The target is a bacterial L-rhamnose mutarotase.

Target sequence: MKQAFVMQLKPGCEAQYRQRHDEIWPDLVVLLKDYGIADYHIYLQPQTLQLFAHCSVPDNFDGAALKQEAVMQRWWHSMSPLMATLPGSHEPLSIPLQPMFCLE

Starting nanobody, numbered sequentially along the chain: QVQLVESGGGPVEAGGSLRLSCAASGRTSSIQIMAWFRQAPGKEREFLSVLVWGGGSTSIADSVKGRFTMSRDPAKITVYLQMNGLKPEDTAVYYCAAIRYPDLDIDLITDEYDDWGQGTQVTVSS

Predicted complex (target, then binder):
């Protein structure tokens, strides 16, 4: 199953956001792969600072359980100063994108 | 154009529970974020909870965490606010609000929402 979503980077945080992902925690990589996340790509629109992401997840993907994982929560806490989050949370504000076309 | 209608308010004794509903109608496919606010007489409007429609992610204000829970019925474009352990301080008009095409730099705690319901009164007696 393919998912796509958009997030918002804060002004001046472009280099730090990239650096943090270049140095992504090995424990987080293991966690995401254990949940079946694959082909995970994040792109920046540099004028608006929107972050466009897409990935593949299995049909039985348990996103709610992933959100509760301690490693996921610590990662979000570390990233939250760089981006827009839900109020009272470190979870990034993520808006799912509607699929409009697929060329197979 | 989206219309939001709250229901489920009313009088309740302290320690009691209520479940508020907010039903959306009109161009509901454009709704991406829904939220609950409240306003007591003479006070500023207070953010309570927000839900991102597509994924069902929610957040709840610290002042009501543990007592209030936001949820949805995706089949009806309806959100709920479950309120437990009600106190006289929870007496307010409760509002549902929606954002249809958010700029992602929006402050979800403020009242910059596109659409607002008319509110439902909750009165908690001691």

All structures and effects described here come from a computer model: they are plausible predictions that no experiment has checked.

## Variant 1: positions 52 and 59

Problem: The starting nanobody is our template. What happens if its CDR2 takes Val52 to Ile and Ser59 to Leu? Val52 grazes the target loop running from Leu86 to Pro96, while Ser59 packs against target Leu86 and Pro87 and hydrogen-bonds to the Pro87 backbone.

Solution: The predicted effect is strongly negative, and no reliable binding pose emerges. Leucine has no hydroxyl, so it may forfeit the hydrogen bond, and both mutations add bulk. The template stays.

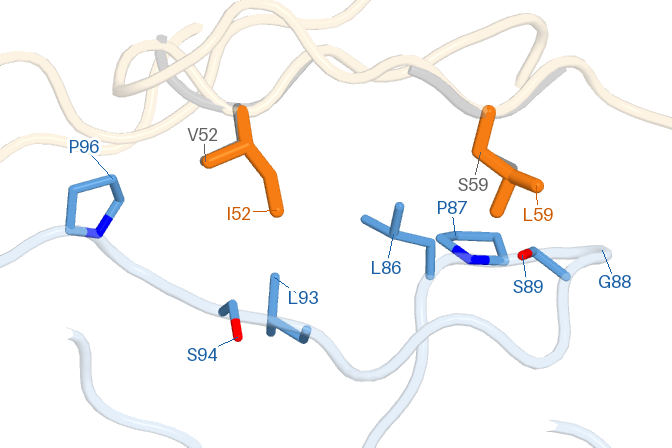
Val52 to Ile and Ser59 to Leu, overlaid on the template's pose near target Leu86, Pro87 and Leu93, with old side chains gray, new ones orange and target residues blue. In every panel, a dashed line is a polar contact in that particular model; some don't hold up in repeat predictions, and the text doesn't count them.

## Variant 2: positions 104 and 109

Problem: How does CDR3 respond to Leu104 to Tyr and Ile109 to Tyr? Leu104 lies against Val6, Met7 and Gln8 on a target strand and also meets Ile95. Ile109 rests on target Pro87.

Solution: This variant underperforms in silico and is dropped. Its placement is uncertain, but long, rigid rings may fit poorly where compact aliphatic side chains sat.

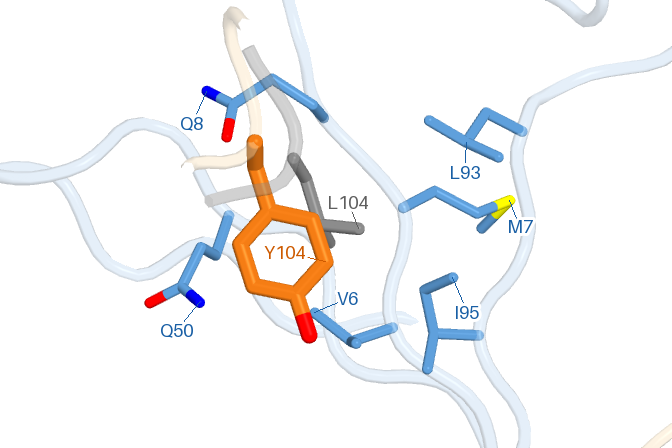
Leu104 to Tyr beside target Val6, Met7, Gln8 and Ile95.

## Variant 3: positions 54 and 109

Problem: What about Gly54 to Ala in CDR2 with Ile109 to Asp? Gly54 only brushes target Pro96, and Ile109 covers Pro87.

Solution: We expect a much weaker binder, with no dependable pose, and keep the template. A likely cost is placing a charge against the nonpolar proline ring, since aspartate prefers water or a polar partner.

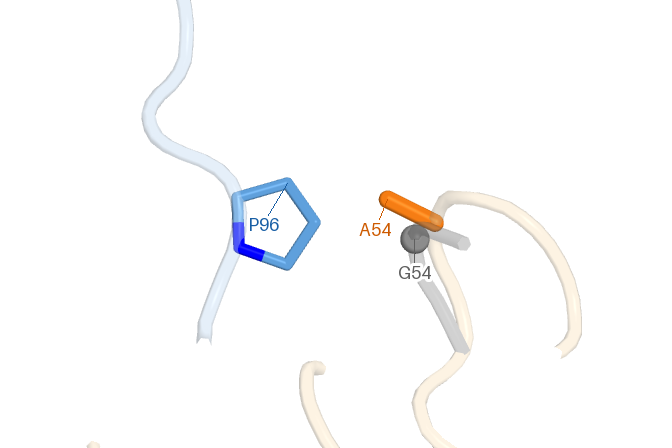
Gly54 to Ala next to target Pro96.

## Variant 4: positions 52 and 57

Problem: What follows from Val52 to Thr and Ser57 to Pro in CDR2? Val52 lightly touches the target loop, and Ser57 hydrogen-bonds to Lys67, on a target helix, and to Glu91, in that loop.

Solution: The pair is predicted to be deleterious and is set aside. The model cannot place it with confidence. Proline lacks both a hydroxyl and a backbone NH, so it probably cannot reproduce serine's bonds.

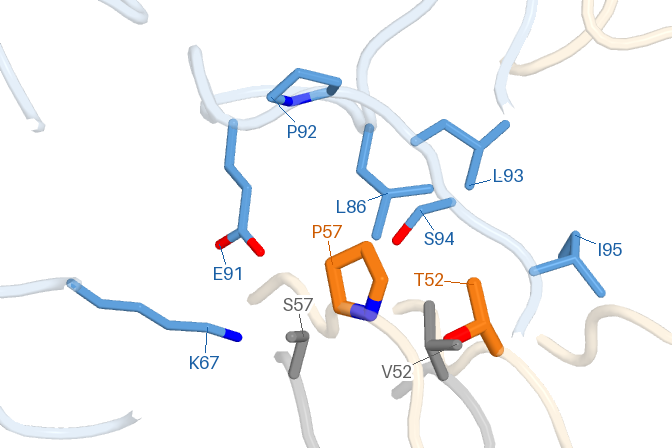
Ser57 to Pro and Val52 to Thr near target Lys67, Glu91 and Leu93.

## Variant 5: positions 32 and 52

Problem: And if Gln32 to Leu, in CDR1, accompanies Val52 to Thr? Both original residues make only glancing contact around target Ile95 and Pro96.

Solution: These mutations are expected to hurt, so the template stands. Without a trustworthy pose the cause is unclear, though threonine brings a polar hydroxyl into largely hydrophobic surroundings.

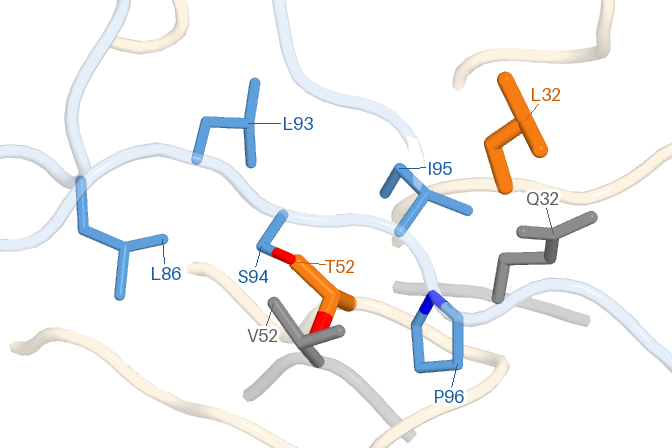
Val52 to Thr and Gln32 to Leu near target Leu93, Ile95 and Pro96.

## Variant 6: positions 57 and 59

Problem: What comes of Ser57 to Tyr with Ser59 to Leu? These serines supply the hydrogen bonds to target Lys67, Glu91 and the Pro87 backbone.

Solution: The variant underperforms badly in silico, finds no convincing pose and is discarded. Tyrosine keeps a hydroxyl but holds it much farther from the backbone, so both polar anchors may be lost together.

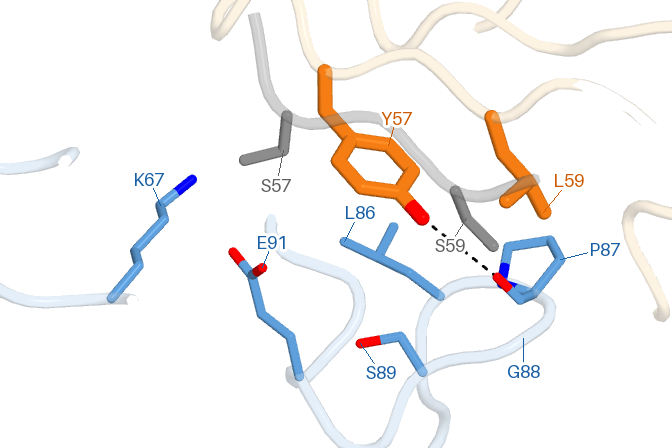
Ser57 to Tyr and Ser59 to Leu near target Lys67, Pro87 and Glu91.

## Variant 7: positions 54 and 57

Problem: How do Gly54 to Met and Ser57 to Gln fare? The glycine skims target Pro96, and the serine bridges Lys67 and Glu91.

Solution: The predicted effect is negative, the pose is uncertain, and the template is unchanged. Glutamine can hydrogen-bond but may be too long for this spot. Replacing glycine could also restrict how CDR2 turns.

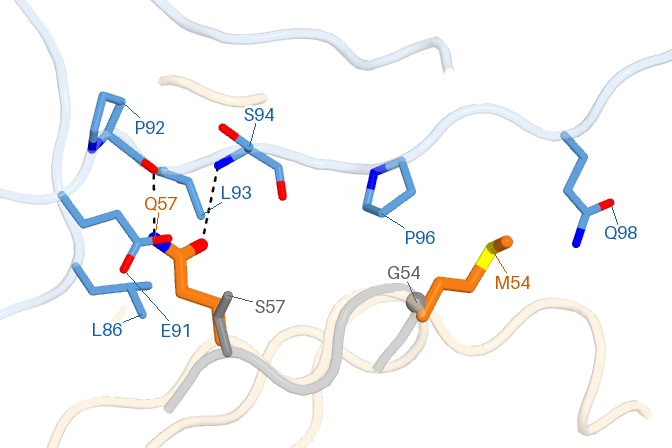
Ser57 to Gln and Gly54 to Met near target Glu91, Ser94 and Pro96.

## Variant 8: positions 57 and 104

Problem: What do Ser57 to Trp and Leu104 to Phe do? Ser57 bonds to target Lys67 and Glu91, while Leu104 sits between the Val6 strand and Ile95.

Solution: A far weaker binder is expected, and we pass over it. No clear pose forms. Either ring could crowd its site, and phenylalanine shows that staying hydrophobic at 104 does not by itself protect this pair.

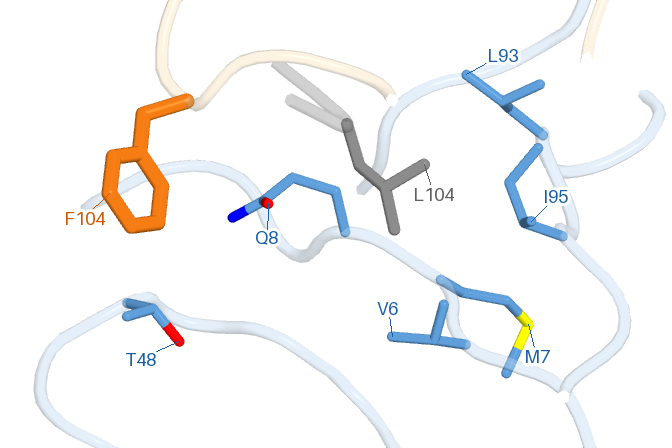
Leu104 to Phe, overlaid on the template's pose beside target Val6, Gln8 and Ile95.

## Variant 9: positions 54 and 104

Problem: What is the effect of Gly54 to Ile with Leu104 to Tyr? Gly54 hardly reaches target Pro96, whereas Leu104 packs against Val6, Met7, Gln8 and Ile95.

Solution: The combination is predicted to be highly deleterious, with no settled pose, and is not kept. Beta-branched isoleucine allows far fewer backbone shapes than glycine, which may compound a poor aromatic fit at 104.

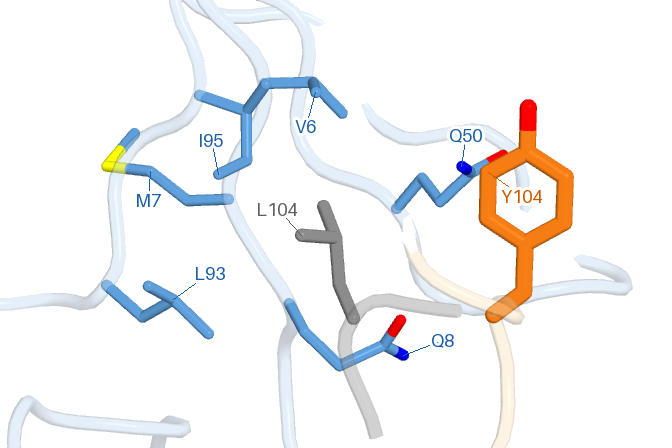
Leu104 to Tyr, overlaid on the template's pose near target Val6, Met7, Gln8 and Ile95.

## Variant 10: positions 57 and 102

Problem: Where do Ser57 to His and Pro102 to Phe lead? Ser57 links target Lys67 and Glu91, and Pro102, in CDR3, leans on Ile95.

Solution: They are expected to hurt considerably, so the template remains. The binder cannot be positioned reliably. Histidine is polar but much larger than serine, and its effect cannot be separated from the phenylalanine's.

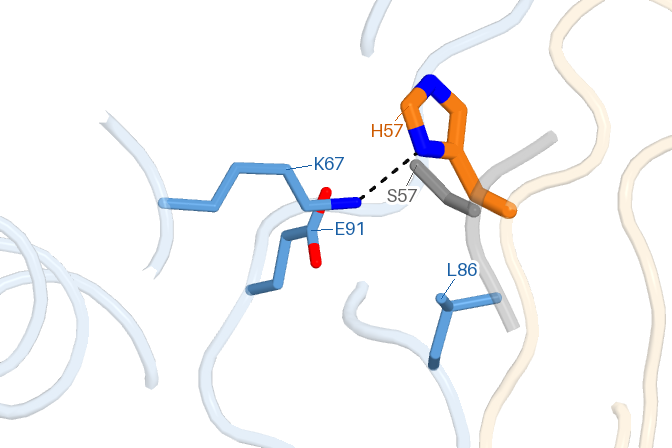
Ser57 to His near target Lys67, Leu86 and Glu91.

## Variant 11: positions 57 and 104

Problem: How does Ser57 to Phe combine with Leu104 to Tyr? The old residues provide the bonds to target Lys67 and Glu91 and the packing around Val6 and Ile95.

Solution: The predicted effect is sharply negative, again without a credible pose, and the variant is dropped. Phenylalanine's side chain cannot replace serine's hydrogen bonds, and tyrosine may disturb a second anchor.

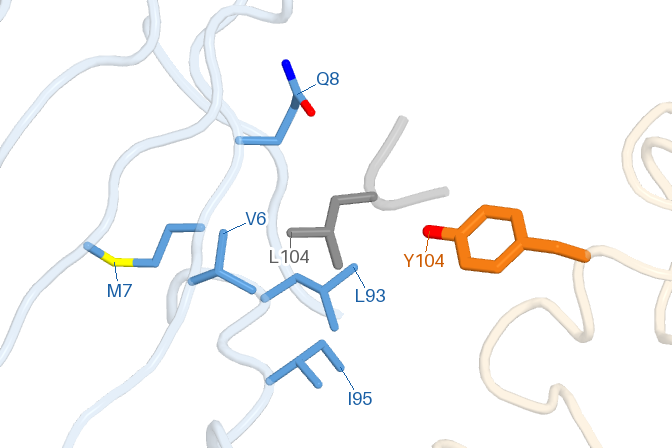
Leu104 to Tyr, overlaid on the template's pose beside target Val6, Leu93 and Ile95.

## Variant 12: positions 58 and 102

Problem: What happens with Thr58 to Ser in CDR2 and Pro102 to Leu? Thr58 just grazes target Leu86, and Pro102 packs against Ile95.

Solution: This variant outperforms the template in silico and replaces it. Ser58 and Leu102 keep the same partners, while binder Ile33 loses its packing on Ile95 and Ser59 its packing on Pro87. The contacts do not explain the gain, though leucine may fit Ile95 better or free the CDR3 backbone.

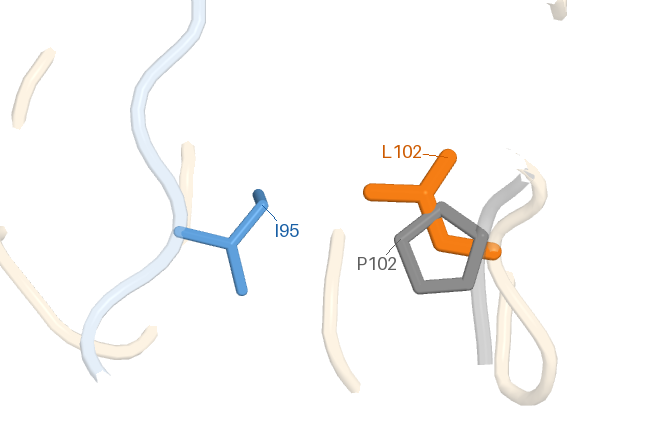
Pro102 to Leu against target Ile95.

## Variant 13: positions 52 and 55

Problem: What do Val52 to Leu and Gly55 to Leu do to CDR2? In the new template Val52 packs against target Ile95, and Gly55 barely reaches Pro96.

Solution: The variant is expected to be a much weaker binder and is left behind. It has no reliable pose. Isoleucine, threonine and now leucine at 52 have all appeared in weaker variants, suggesting that valine's size and nonpolar character both matter, although none was tested alone.

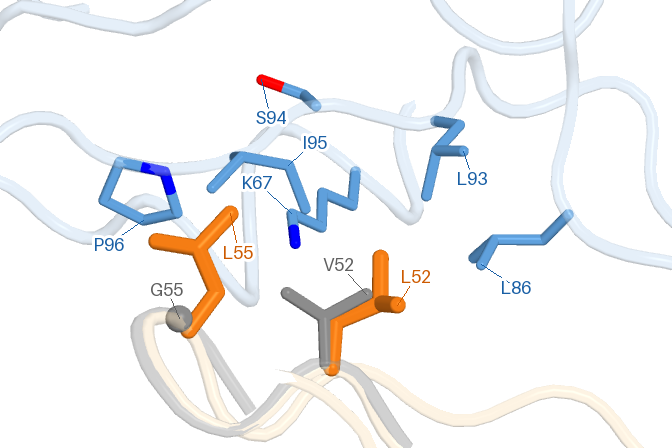
Val52 to Leu and Gly55 to Leu, overlaid on the template's pose near target Ser94, Ile95 and Pro96.

## Variant 14: positions 29 and 55

Problem: How about Ser29 to Asp in CDR1 with Gly55 to Asn? Ser29 has no lasting contact with the target, and Gly55 only skims Pro96.

Solution: The predicted effect is positive, and both mutations enter the template. Asn55 hydrogen-bonds to the backbone of target Ser94 and packs on Pro96, and framework Lys65 gains a bond to the target's Gly88 backbone. Asp29 makes no steady contact, so asparagine is the likelier contributor. Its amide can pair with exposed backbone, which a leucine side chain cannot.

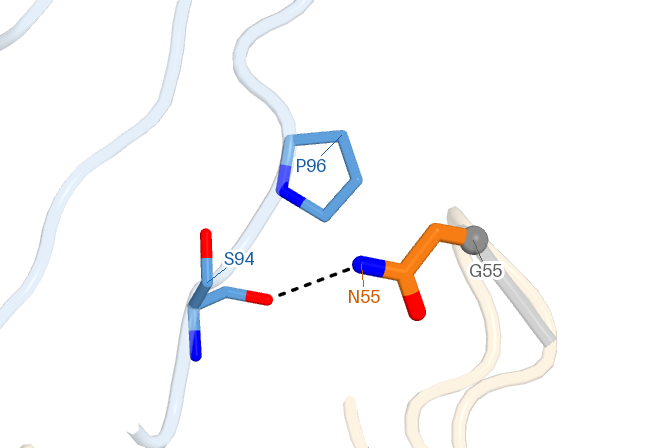
Gly55 to Asn beside target Ser94 and Pro96.

## Variant 15: positions 29 and 108

Problem: What results from Asp29 to Asn and, in CDR3, Leu108 to Ile? Asp29 has no steady target partner, while Leu108 spans target Pro87 and Leu93.

Solution: The pair is predicted to be strongly deleterious, and the template holds. Ile108 keeps Pro87 but loses Leu93, perhaps because it branches closer to the backbone. Asn29 still makes no steady contact, though the lost charge could also matter.

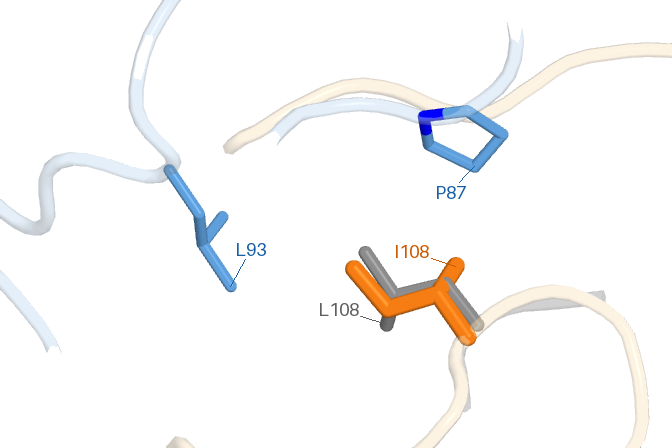
Leu108 to Ile near target Pro87 and Leu93.

## Variant 16: positions 58 and 108

Problem: How do Ser58 to Asp and Leu108 to Thr compare with the template? Ser58 brushes target Leu86, and Leu108 covers Pro87 and Leu93.

Solution: They underperform in silico and are not kept. Asp58 still brushes Leu86, but Thr108 makes no steady contact, probably being too short and polar. Binder Ile109 picks up Leu93, yet the backbone bonds from Asn55 and Lys65 disappear, as does binder Asp105's packing on target Gln8.

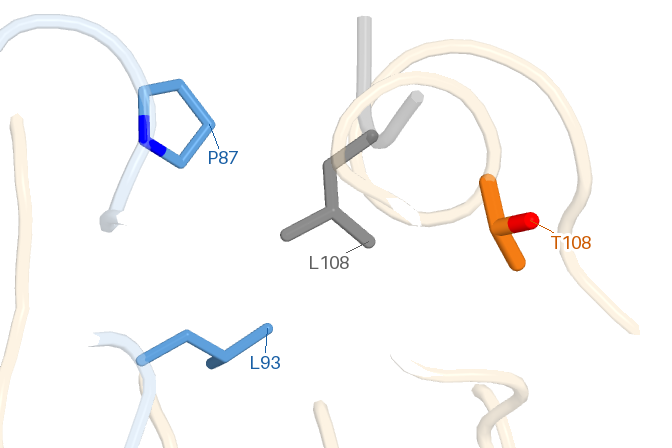
Leu108 to Thr near target Pro87 and Leu93.

## Variant 17: positions 58 and 109

Problem: What about Ser58 to Trp with Ile109 to Val? Ser58 lightly touches target Leu86, and Ile109 packs against Pro87.

Solution: This is expected to be a stronger binder and becomes the template. Trp58 still only grazes Leu86, Val109 keeps Pro87, and binder Asp105 no longer packs on Gln8. Valine preserves the compact nonpolar character that tyrosine and aspartate lacked, but the contacts do not reveal why the pair helps.

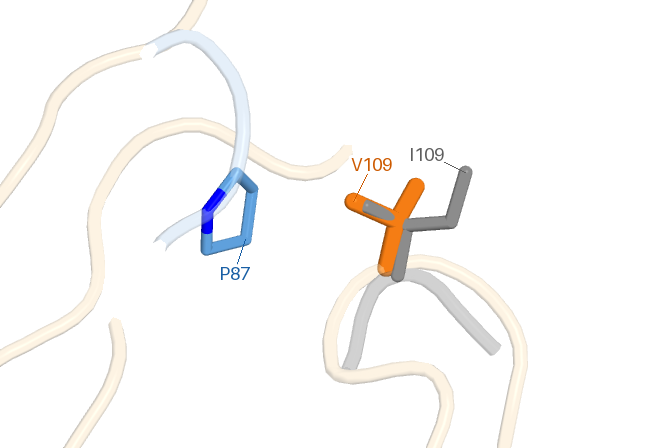
Ile109 to Val against target Pro87.

## Variant 18: positions 104 and 108

Problem: What follows from Leu104 to Ile and Leu108 to Trp? Leu104 now packs against target Val6, Gln8, Leu93 and Ile95, and Leu108 against Pro87 and Leu93.

Solution: These mutations are expected to hurt greatly, and the template stays. Ile104 retains only Gln8. Trp108 keeps both partners and adds a hydrogen bond to the target's Thr85 backbone, but binder Val109 loses Pro87. One new bond apparently cannot repay so much lost hydrophobic packing.

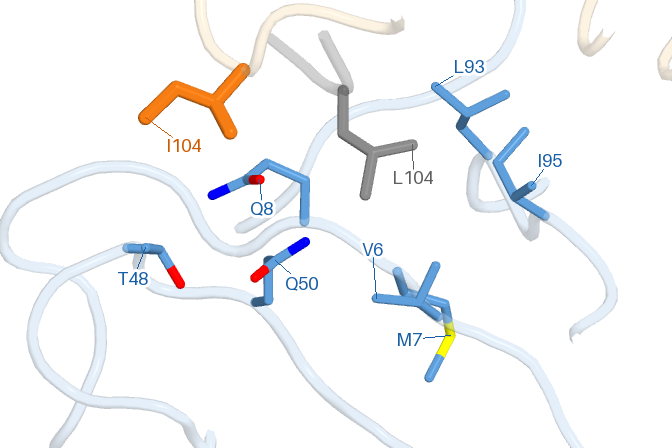
Leu104 to Ile near target Val6, Gln8, Leu93 and Ile95.

## Variant 19: positions 102 and 108

Problem: What happens with Leu102 to Met and Leu108 to Met? Leu102 rests on target Ile95, and Leu108 on Pro87 and Leu93.

Solution: The predicted effect is very negative, so neither is carried forward. Both methionines keep the old partners and Met102 also reaches Leu93, while binder Leu104 loses it. That exchange hardly explains so large a drop, though flexible methionines may pay more to settle into place.

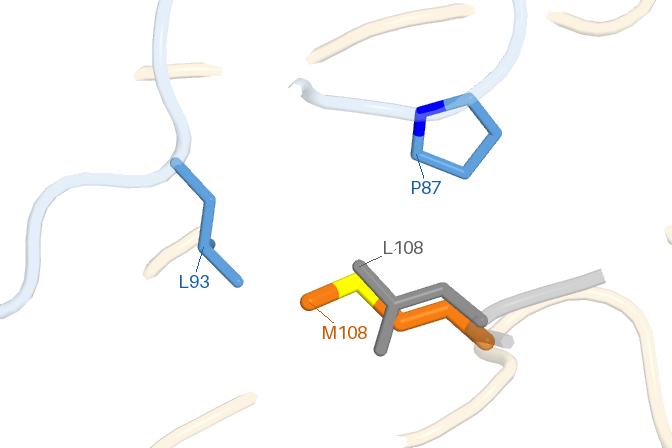
Leu108 to Met against target Pro87 and Leu93.

## What the target wants

The best design is variant 17, which far outperforms the starting nanobody in silico and has a confidently predicted interface. Relative to the start it carries Ser29 to Asp, Gly55 to Asn, Thr58 to Trp, Pro102 to Leu and Ile109 to Val.

Final sequence: QVQLVESGGGPVEAGGSLRLSCAASGRTDSIQIMAWFRQAPGKEREFLSVLVWGNGSWSIADSVKGRFTMSRDPAKITVYLQMNGLKPEDTAVYYCAAIRYLDLDIDLVTDEYDDWGQGTQVTVSS

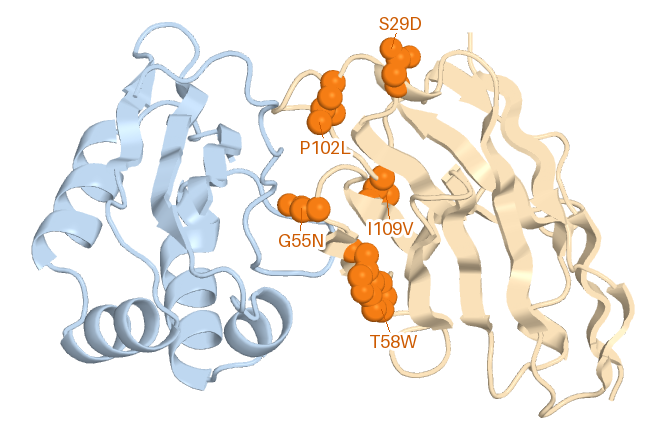
The whole final complex, with the target pale blue, the binder pale orange and side chains that differ from the start as orange spheres.

The predictions favor aliphatic side chains of the right shape over the target's hydrophobic patch. In CDR3, Leu104 covers target Val6, Gln8, Leu93 and Ile95, and Leu108 spans Pro87 and Leu93. Binder Leu102 and Val52 meet Ile95, while Val109, Phe47 and Val50 surround Pro87.

Around that patch, the model favors small polar residues in CDR2: Ser57 for target Lys67 and Glu91, Ser59 for the Pro87 backbone, and Asn55 for the Ser94 backbone. Framework Lys65 adds a bond to the Gly88 backbone. Binder positions 29 and 58 make little or no contact, so their contribution is uncertain.

Mutations always came in pairs, so individual blame is tentative. Still, the predictions argue against replacing Ser57, Ser59, Val52 or Gly54, against aromatic rings at 102, 104, 108 and 109, and against a charge facing target Pro87. At 104 and 108 they favor leucine itself, over even its isomer isoleucine.